# Reading a nanobody interface on a DNA repair methyltransferase

The target is methylated-DNA--[protein]-cysteine S-methyltransferase from Actinomycetota, possibly just one domain of it, and the binder is a nanobody.

Target sequence: MRVTRHAYEVDGWGVGELWIGDGRVVVAHDPPSAAASIPATAPRPETAPKGTPGAPTETLAMKSRREENGLVPELVQRLHRYFAGEPVSFADVPLDEEWGSPFRAALAGALRSVPWGQTVSYGELSARAGRQRAARAAGTFCAENRFSLFLPCHRVVSAGGIGGYGELGTEYKRRLLALEGTTL

Starting nanobody: QVQLVESGGRLVQTGGSLRLSCAASGDTDSISRSGWFRQAPGKEREFVAAIMWSSGKTYYADSVAGRFTISRDNAKNTVALQMNSLKPEDTAIYYCAAKVTYSNGGGFTYWGQGTQVTVSS

Here is the predicted structure of the unmutated complex.
């Protein structure tokens, strides 16, 4: 699969990045974060916004992406609306899906159906996917999520609290939920 | 932590082939994705190829698609980049990179020190 990378900025949140495969599907999404900076010991990624000196390759890639029927510009516009507090849906976003089992495919479907402004527990998510008492498996699935916001794992919480959110942490998850009108 | 060490970079002629290797050590069970990036003198670092560890699915930049192949050997915790039909514009420092399961999004967390590839005419 051929992949292109597209950075975008959100005031107050930072820089996000979309990875687009064959001009048609989201391969990965890094949501905007100030911590999107590279560790001091790593080479800097090409996640900088448009206008970086010496980026003629980026310009050519952007022109060829016009043949994507506007997928990237439309997704970035929706992401900006989402971070402005609008209850946008990402349910129609084409994802590079490879779940490896019928149960994981069912988890993806159930997770994708959790609406803006609502939450489910890990146990409820697993039950919706056809397995009672599989909360740990639902948690592992959410931890492996490479489609942040498009598969809304931030809407999945533990019975006793907010739960984790990978390297971005629980404060980032809480901020996303607050944006959606949910206080935990 | 994960440590990454690249090897195999050298001088080759245009049209030649070269295989790079990346050995991973440390918390290798946490690796979800591996990739190769390159940086030519005076240019920004660019994506080359990636492989998902769970599925073996591969991803390529347009500039290398059909010429380069990324692969992995789980038994040795190694990722390789087979480079065929090399061109002078492939001259760069090649970096191995890895992303771990406990980090969000598509970015890479760990980086090697790089190996120099030079393609002469």
């Amino acid at each position: 699969m051929r992949v292109t990378r597209h950075a975008y900025e959100v005031d107050g949140w930072g820089v996000g990045e979309l990875w687009i495969g064959d001009g048609r599907v989201v391969v990965a999404h890094d949501p905007p974060s100030a911590a999107a900076s590279i560790p001091a010991t790593a080479p800097r990624p090409e996640t900088a916004p448009k206008g970086t000196p010496g980026a003629p390759t980026e310009t050519l890639a952007m022109k060829s992406r016009r043949e994507e029927n506007g997928l990237v510009p439309e997704l970035v516009q929706r992401l900006h609306r989402y971070f402005a507090g609008e209850p946008v849906s990402f349910a129609d976003v084409p994802l590079d899906e490879e779940w490896g089992s019928p149960f994981r495919a069912a988890l993806a479907g159930a997770l994708r159906s959790v609406p803006w402004g609502q939450t489910v527990s890990y146990g409820e998510l697993s039950a919706r996917a056809g397995r009672q008492r599989a909360a740990r498996a639902a948690g592992t699935f959410c931890a492996e999520n490479r489609f942040s916001l498009f598969l809304p794992c931030h809407r999945v919480v533990s019975a006793g609290g907010i739960g984790g959110y990978g390297e971005l942490g629980t404060e980032y998850k809480r901020r996303l939920l607050a944006l959606e009108g949910t206080t935990l | 932590q994960v440590q990454l060490v690249e090897s195999g970079g050298r001088l080759v002629q245009t049209g030649g082939s070269l295989r790079l290797s990346c050995a991973a050590s440390g918390d290798t069970d946490s690796i979800s994705r591996s990739g190769w990036f390159r940086q030519a003198p005076g240019k920004e670092r660019e994506f080359v190829a990636a492989i998902m560890w769970s599925s073996g699915k591969t991803y390529y930049a347009d500039s290398v698609a059909g010429r380069f192949t990324i692969s992995r050997d789980n038994a040795k915790n190694t990722v390789a980049l087979q480079m065929n039909s090399l061109k002078p514009e492939d001259t760069a420092i090649y970096y191995c990179a890895a992303k771990v399961t406990y980090s969000n999004g598509g970015g890479f967390t760990y980086w090697g020190q790089g190996t120099q590839v030079t393609v002469s005419s």

The site spans target strands around V3, W19 and V27, loops carrying D96, R146 and E167, and a helix around E144. At the start, the nanobody's framework and CDR2 lie against the target's first few residues, while CDR3 reaches target D30, E167 and L168.

Nothing here is measured in a lab: both the structures and the effects of mutations are computational predictions. Every mutation is in the nanobody, and each round is compared with the baseline, the best design so far. Numbering runs sequentially along each chain, without an antibody scheme.

## Round 1

What happens with D to S at position 29 in CDR1 and T to F at position 101 in CDR3?

Prediction: The pair is expected to enhance affinity and becomes the baseline. Position 29 has no steady contact before or after. T101 only grazes target A143, whereas F101 packs on target E144 and N145, plausibly because a broad ring reaches further across the surface. The pose shifts, bringing binder R33 and A50 onto target W19 and binder Y102 onto target L168. The contacts point to F101, but neither mutation is tested alone.

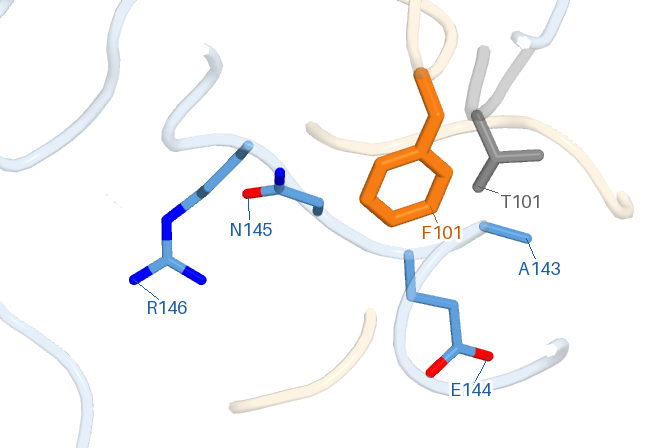
T to F at position 101 near target A143, E144, N145 and R146, with the old binder laid onto the new pose, the old side chain gray, the new one orange and target residues blue. Throughout, dashed lines are the polar contacts of just the one model drawn; some don't hold up in repeat predictions, and the text doesn't count them.

## Round 2

How does the design respond to F to Y at position 101 and N to K at position 104, both in CDR3?

Prediction: Affinity is expected to fall, so the baseline stays. Y101 keeps the packing on target E144 and N145. As the pose shifts, position 104 trades target A35 for A36. The added hydroxyl or the long, charged lysine could be responsible, and these similar contacts do not settle which.

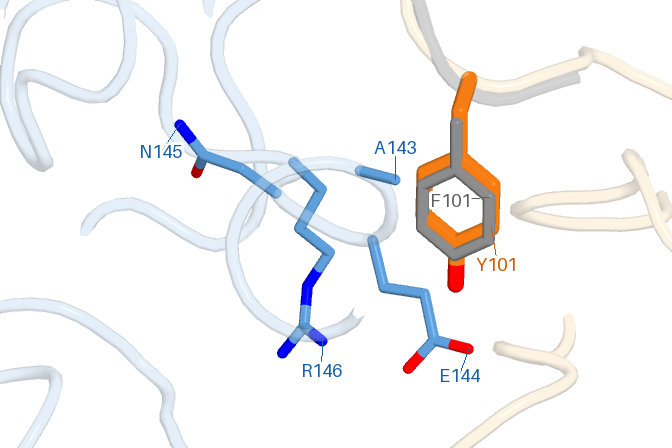
F to Y at position 101, with target A143, E144, N145 and R146.

## Round 3

What follows from K to T at position 57 in CDR2, together with F to Y at position 101?

Prediction: This combination is expected to reduce affinity and is set aside. K57 forms a salt bridge with target D96, which the short, neutral threonine only brushes. Binder F47 also loses its packing on target V3, and binder T58 its backbone hydrogen bond with target M1. Y101 again packs as phenylalanine does. The lost charge pair is a plausible cause, though tyrosine is present here and in round 2 and may share the blame.

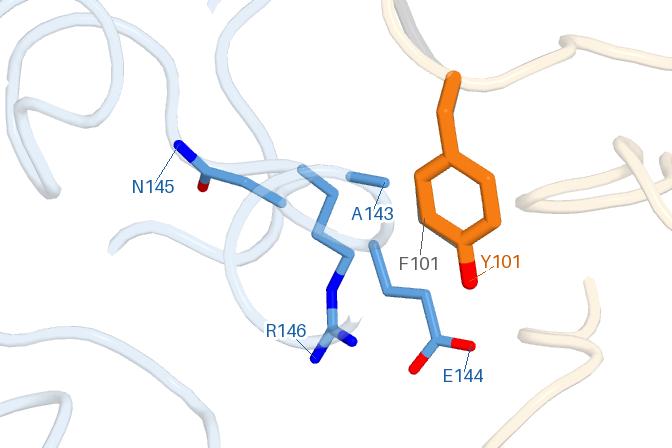
F to Y at position 101, shown beside target A143, E144, N145 and R146.

## Round 4

What comes of Y to M at position 59 in CDR2 and F to Y at position 108 in CDR3?

Prediction: A large reduction in affinity is expected, and the baseline holds. Y59 packs on target M1, V3 and V27 and hydrogen-bonds to target D96, while F108 packs on target W19. The mutant cannot be placed with confidence, so its contacts are unknown. Methionine lacks tyrosine's ring and hydroxyl, and Y108 adds a polar group to a nonpolar contact. Either could matter.

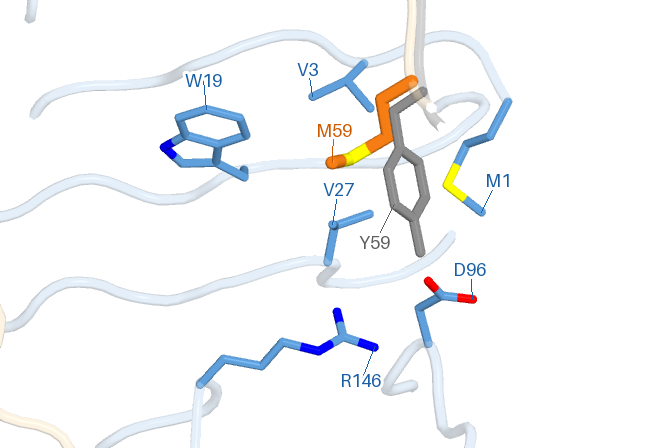
Y to M at position 59, with target M1, V3, W19, V27, D96 and R146.

## Round 5

What does N to G at position 104 in CDR3 do?

Prediction: It is expected to enhance affinity, and G104 joins S29 and F101 in the baseline. N104 packs on target A35, whereas glycine only skims target D30, P31, S33 and L168 in a shifted pose. Such light contacts hardly explain a gain. Glycine allows backbone angles that other residues disfavor, so it may let CDR3 settle more comfortably. In this model, neighboring binder G105 makes backbone hydrogen bonds with target V15 and P31.

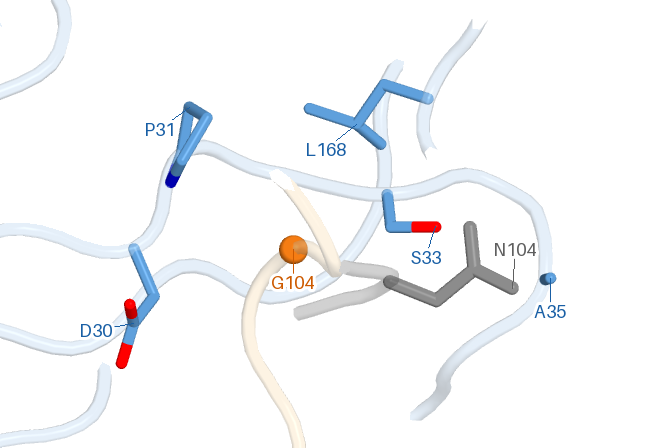
N to G at position 104, with target D30, P31, S33, A35 and L168.

## Round 6

Where does Y to N at position 102 in CDR3 lead?

Prediction: Affinity is expected to stay about the same, and the baseline keeps Y102. Tyrosine packs on target C142, A143, N145, Y165, G166 and L168, and hydrogen-bonds to the backbones of C142 and L168. After a pose shift, asparagine retains only the G166 packing but makes backbone hydrogen bonds with target E167 and L168. Backbone pairing may count for more here than the ring's extensive packing.

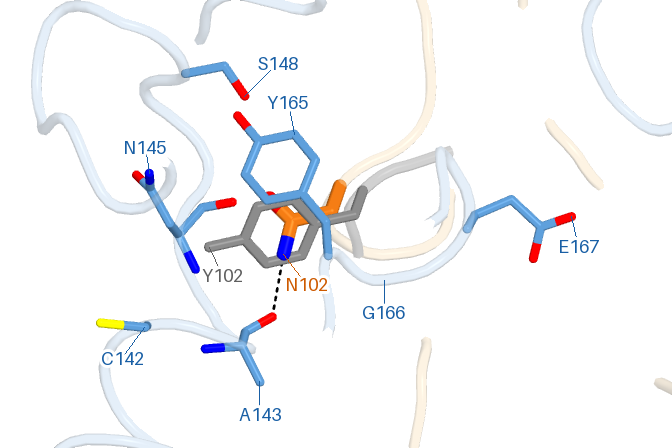
Y to N at position 102, with target C142, A143, N145, S148, Y165, G166 and E167.

## Round 7

How do R to K at position 33 in CDR1 and F to L at position 101 play out?

Prediction: Together they are expected to reduce affinity sharply, and neither is kept. R33 packs on target W19 and forms a salt bridge with target D30. Lysine holds neither contact despite its matching charge, perhaps because it lacks arginine's flat guanidinium group. L101 keeps target E144 but loses N145.

The shifted pose also separates binder F37, A50 and D62 from target R5, W19 and R2, respectively. New contacts from binder Y59 to target D96 and binder G106 to target D30 apparently do not compensate. The loss cannot be assigned to one mutation.

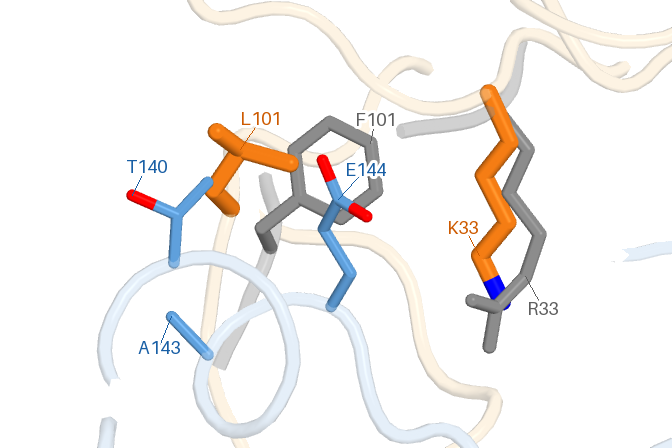
F to L at position 101 and R to K at position 33, with target T140, A143 and E144 and the old binder laid onto the new pose.

## Round 8

What is the effect of V to N at position 100 in CDR3?

Prediction: Expected affinity drops, leaving the baseline in place. V100 packs on target E167, while asparagine finds no steady partner. The pose moves, and binder G106 and G107 gain backbone hydrogen bonds to target D30. However, binder R33 loses both target W19 and D30, and binder A50 loses W19. The branched, nonpolar valine may hold the loop in an arrangement that supports those contacts.

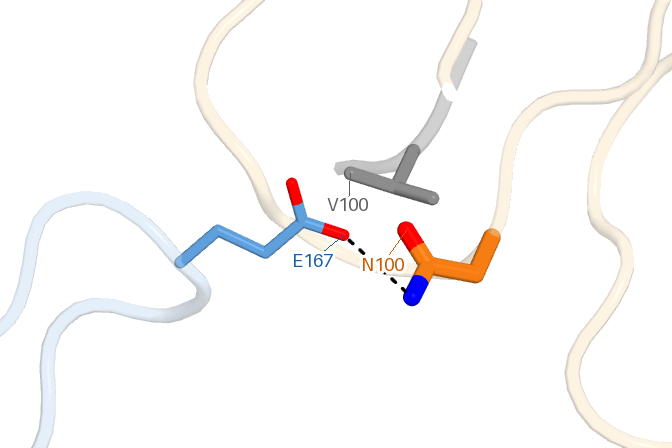
V to N at position 100, with target E167.

## Round 9

What about S to G at position 103 in CDR3?

Prediction: No appreciable change in affinity is expected, so S103 stays. Serine lightly touches target E167 and L168, and glycine, in a shifted pose, is just as loosely associated with target D30, P31 and E167. The serine side chain seems to contribute little, and extra flexibility brings no evident benefit here.

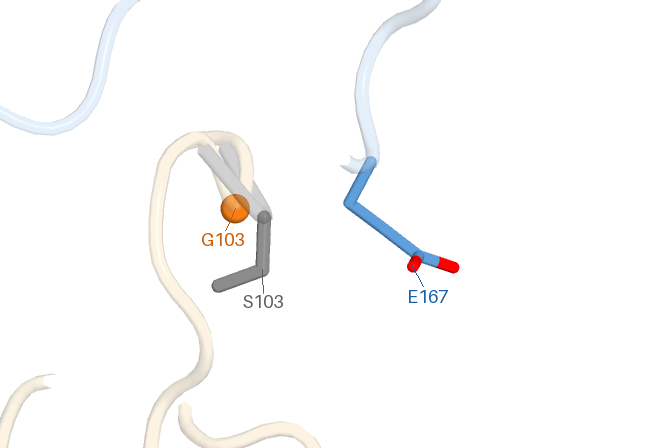
S to G at position 103, with target E167.

## Round 10

How does CDR3 respond to G to D at position 105 and G to V at position 106?

Prediction: The two are expected to reduce affinity greatly and are not carried forward. G105 makes backbone hydrogen bonds with target V15 and P31, whereas D105 merely grazes target A36. Position 106 goes from brushing target V15 and A36 to packing on V15 and E17, and the altered pose puts binder K57 against target E98. Side chains may prevent this turn from making its backbone bonds, and aspartate may be unwelcome near acidic target E17 and D30.

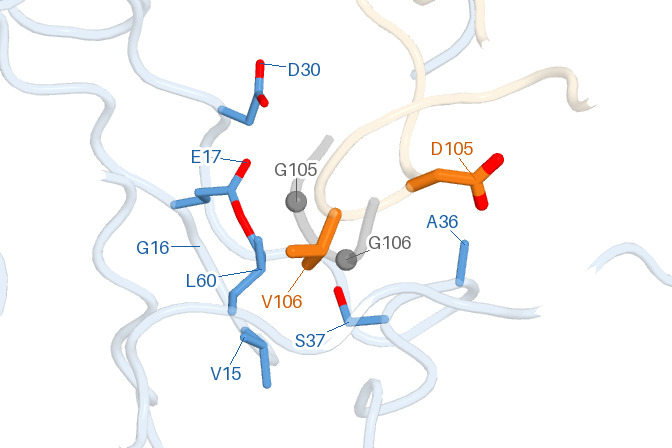
G to V at position 106 and G to D at position 105, with target V15, G16, E17, D30, A36, S37 and L60.

## Round 11

What results from F to K at position 101?

Prediction: A steep fall in affinity is expected, so F101 remains. Its packing on target E144 and N145 gives way to faint contact with target A143, E144 and E167. Lysine forms no salt bridge with either glutamate, and as the pose shifts, binder G105 loses its bond to target V15. This single mutation suggests that the spot rewards a broad packing surface more than a complementary charge.

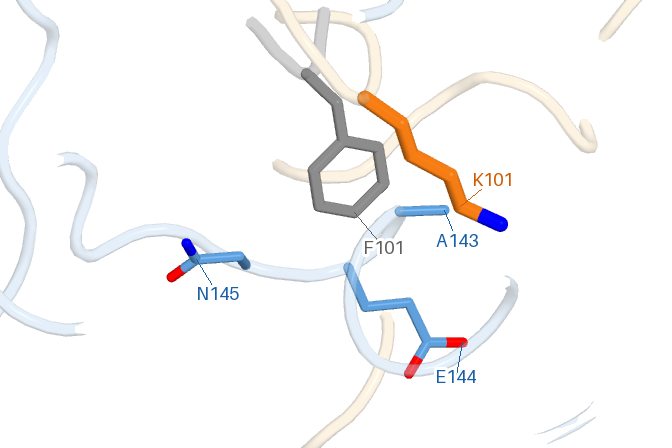
F to K at position 101, with target A143, E144 and N145.

## Round 12

What happens with A to N at position 50 in CDR2 and V to A at position 100?

Prediction: This pair is expected to reduce affinity substantially, and the baseline is unchanged. A50 packs on target W19 and V100 on target E167, but neither replacement has a steady contact. The pose shifts, with binder S55 gaining a hydrogen bond to target E98 and binder R33 leaving W19. A larger, polar residue may fit poorly against the tryptophan, and alanine may be too short to replace valine. Their shares cannot be separated.

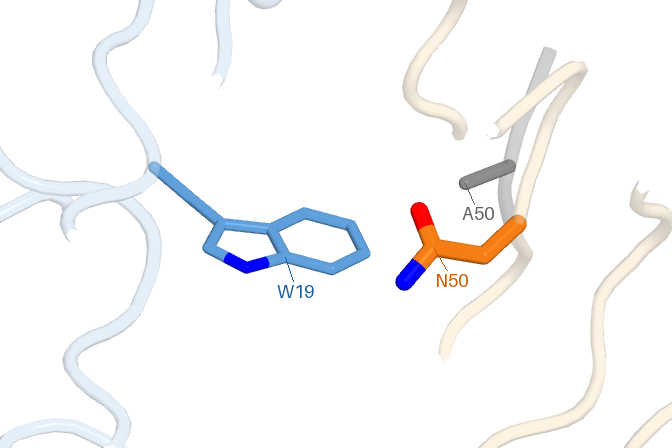
A to N at position 50, with target W19.

## Round 13

How does R to W at position 33 fare?

Prediction: The mutation is expected to reduce affinity, so R33 is retained. Tryptophan keeps the packing on target W19 and adds target V27 and A28, but cannot form the salt bridge with target D30. In the shifted pose, binder A50, K99 and G105 lose their contacts with target W19, D30 and V15, respectively. Read alongside round 7, this suggests that the position benefits from arginine's combination of flat shape and charge.

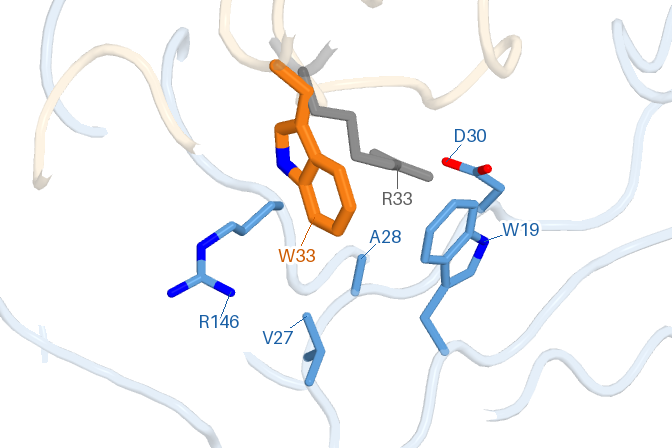
R to W at position 33, with target W19, V27, A28, D30 and R146.

## Round 14

What does M to F at position 52 in CDR2 bring?

Prediction: Expected affinity is essentially level, and M52 stays in the baseline. Methionine packs on target R146, and phenylalanine adds target W19, V27 and A28. The pose adjusts, with binder Y59 packing on target D96 and binder F101 making a backbone hydrogen bond with target E167. There seems to be room for a ring, though the contacts do not explain why it yields no gain.

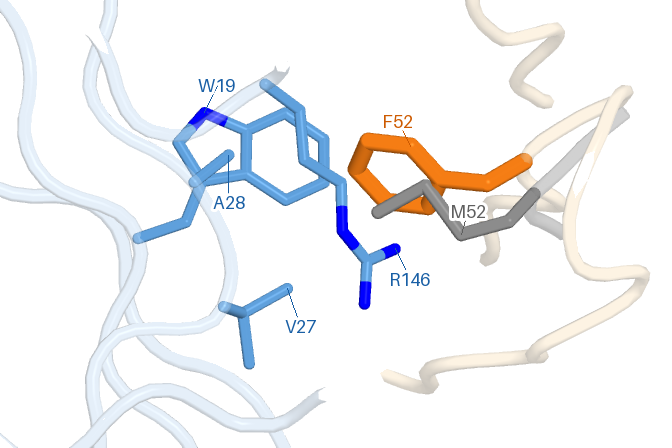
M to F at position 52, with target W19, V27, A28 and R146.

## Round 15

What follows from Y to A at position 102 and G to D at position 105?

Prediction: Affinity is expected to drop markedly, and neither mutation is adopted. A102 gives up most of tyrosine's contacts but, like asparagine in round 6, packs on target G166 and pairs with the backbone of target E167 and L168. D105 packs on target A36 in place of the backbone bonds to target V15 and P31. The pose shifts, and binder F101 gains target A143. Rounds 6 and 10 make D105 the likelier cause, although it is never tested alone.

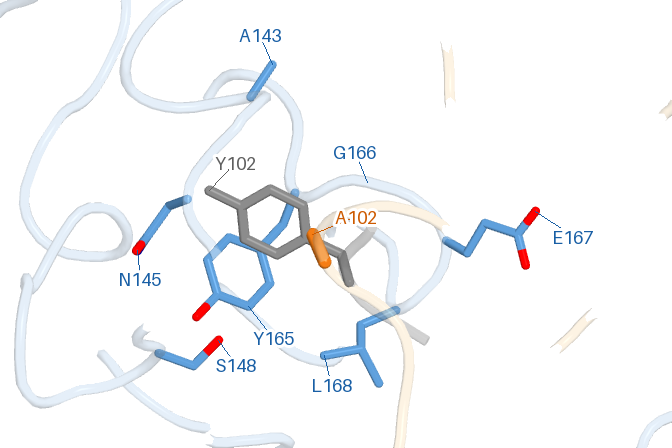
Y to A at position 102, with target A143, N145, S148, Y165, G166, E167 and L168.

## What this target wants from a binder

The best design is the round 5 baseline, carrying D to S at position 29, T to F at position 101 and N to G at position 104. Its modelled interface is confident, and its predicted affinity is far above the starting nanobody's.

Final nanobody: QVQLVESGGRLVQTGGSLRLSCAASGDTSSISRSGWFRQAPGKEREFVAAIMWSSGKTYYADSVAGRFTISRDNAKNTVALQMNSLKPEDTAIYYCAAKVFYSGGGGFTYWGQGTQVTVSS

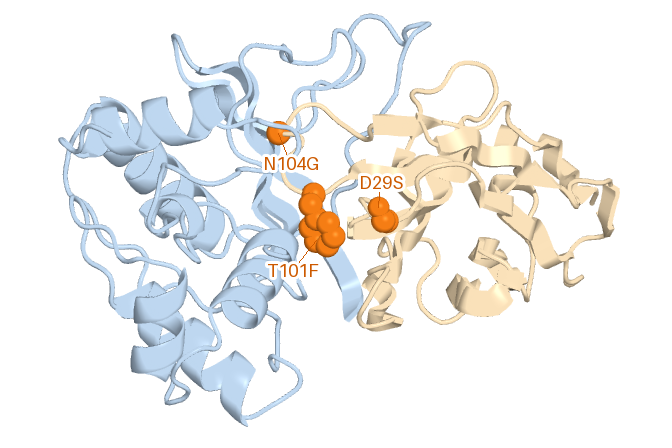
The final complex, with the target pale blue, the binder pale orange and side chains that differ from the start as orange spheres.

On the target's strands, the predictions favor surrounding W19 with binder F47, F108, a small A50 and R33, whose charge also meets target D30. Binder Y59 covers target M1, V3 and V27 and joins K57 in engaging target D96, while binder T58 and Y60 pair with the target's N-terminal backbone. Of these binder residues, only R33 is tested alone.

In CDR3, they favor nonpolar valine at position 100 against target E167, phenylalanine at 101 against target E144 and N145, and glycine at 104. Keeping glycines at 105 and 106 also looks preferable, on the evidence of paired mutations. There is more freedom at binder positions 52, 102 and 103, where phenylalanine, asparagine and glycine, respectively, leave predicted affinity about level.

The predictions argue against lysine at 101, asparagine at 100, tryptophan at 33 and, less certainly, aspartate at 105. Extra packing alone is a poor guide on this surface, especially when it costs a salt bridge or a backbone hydrogen bond.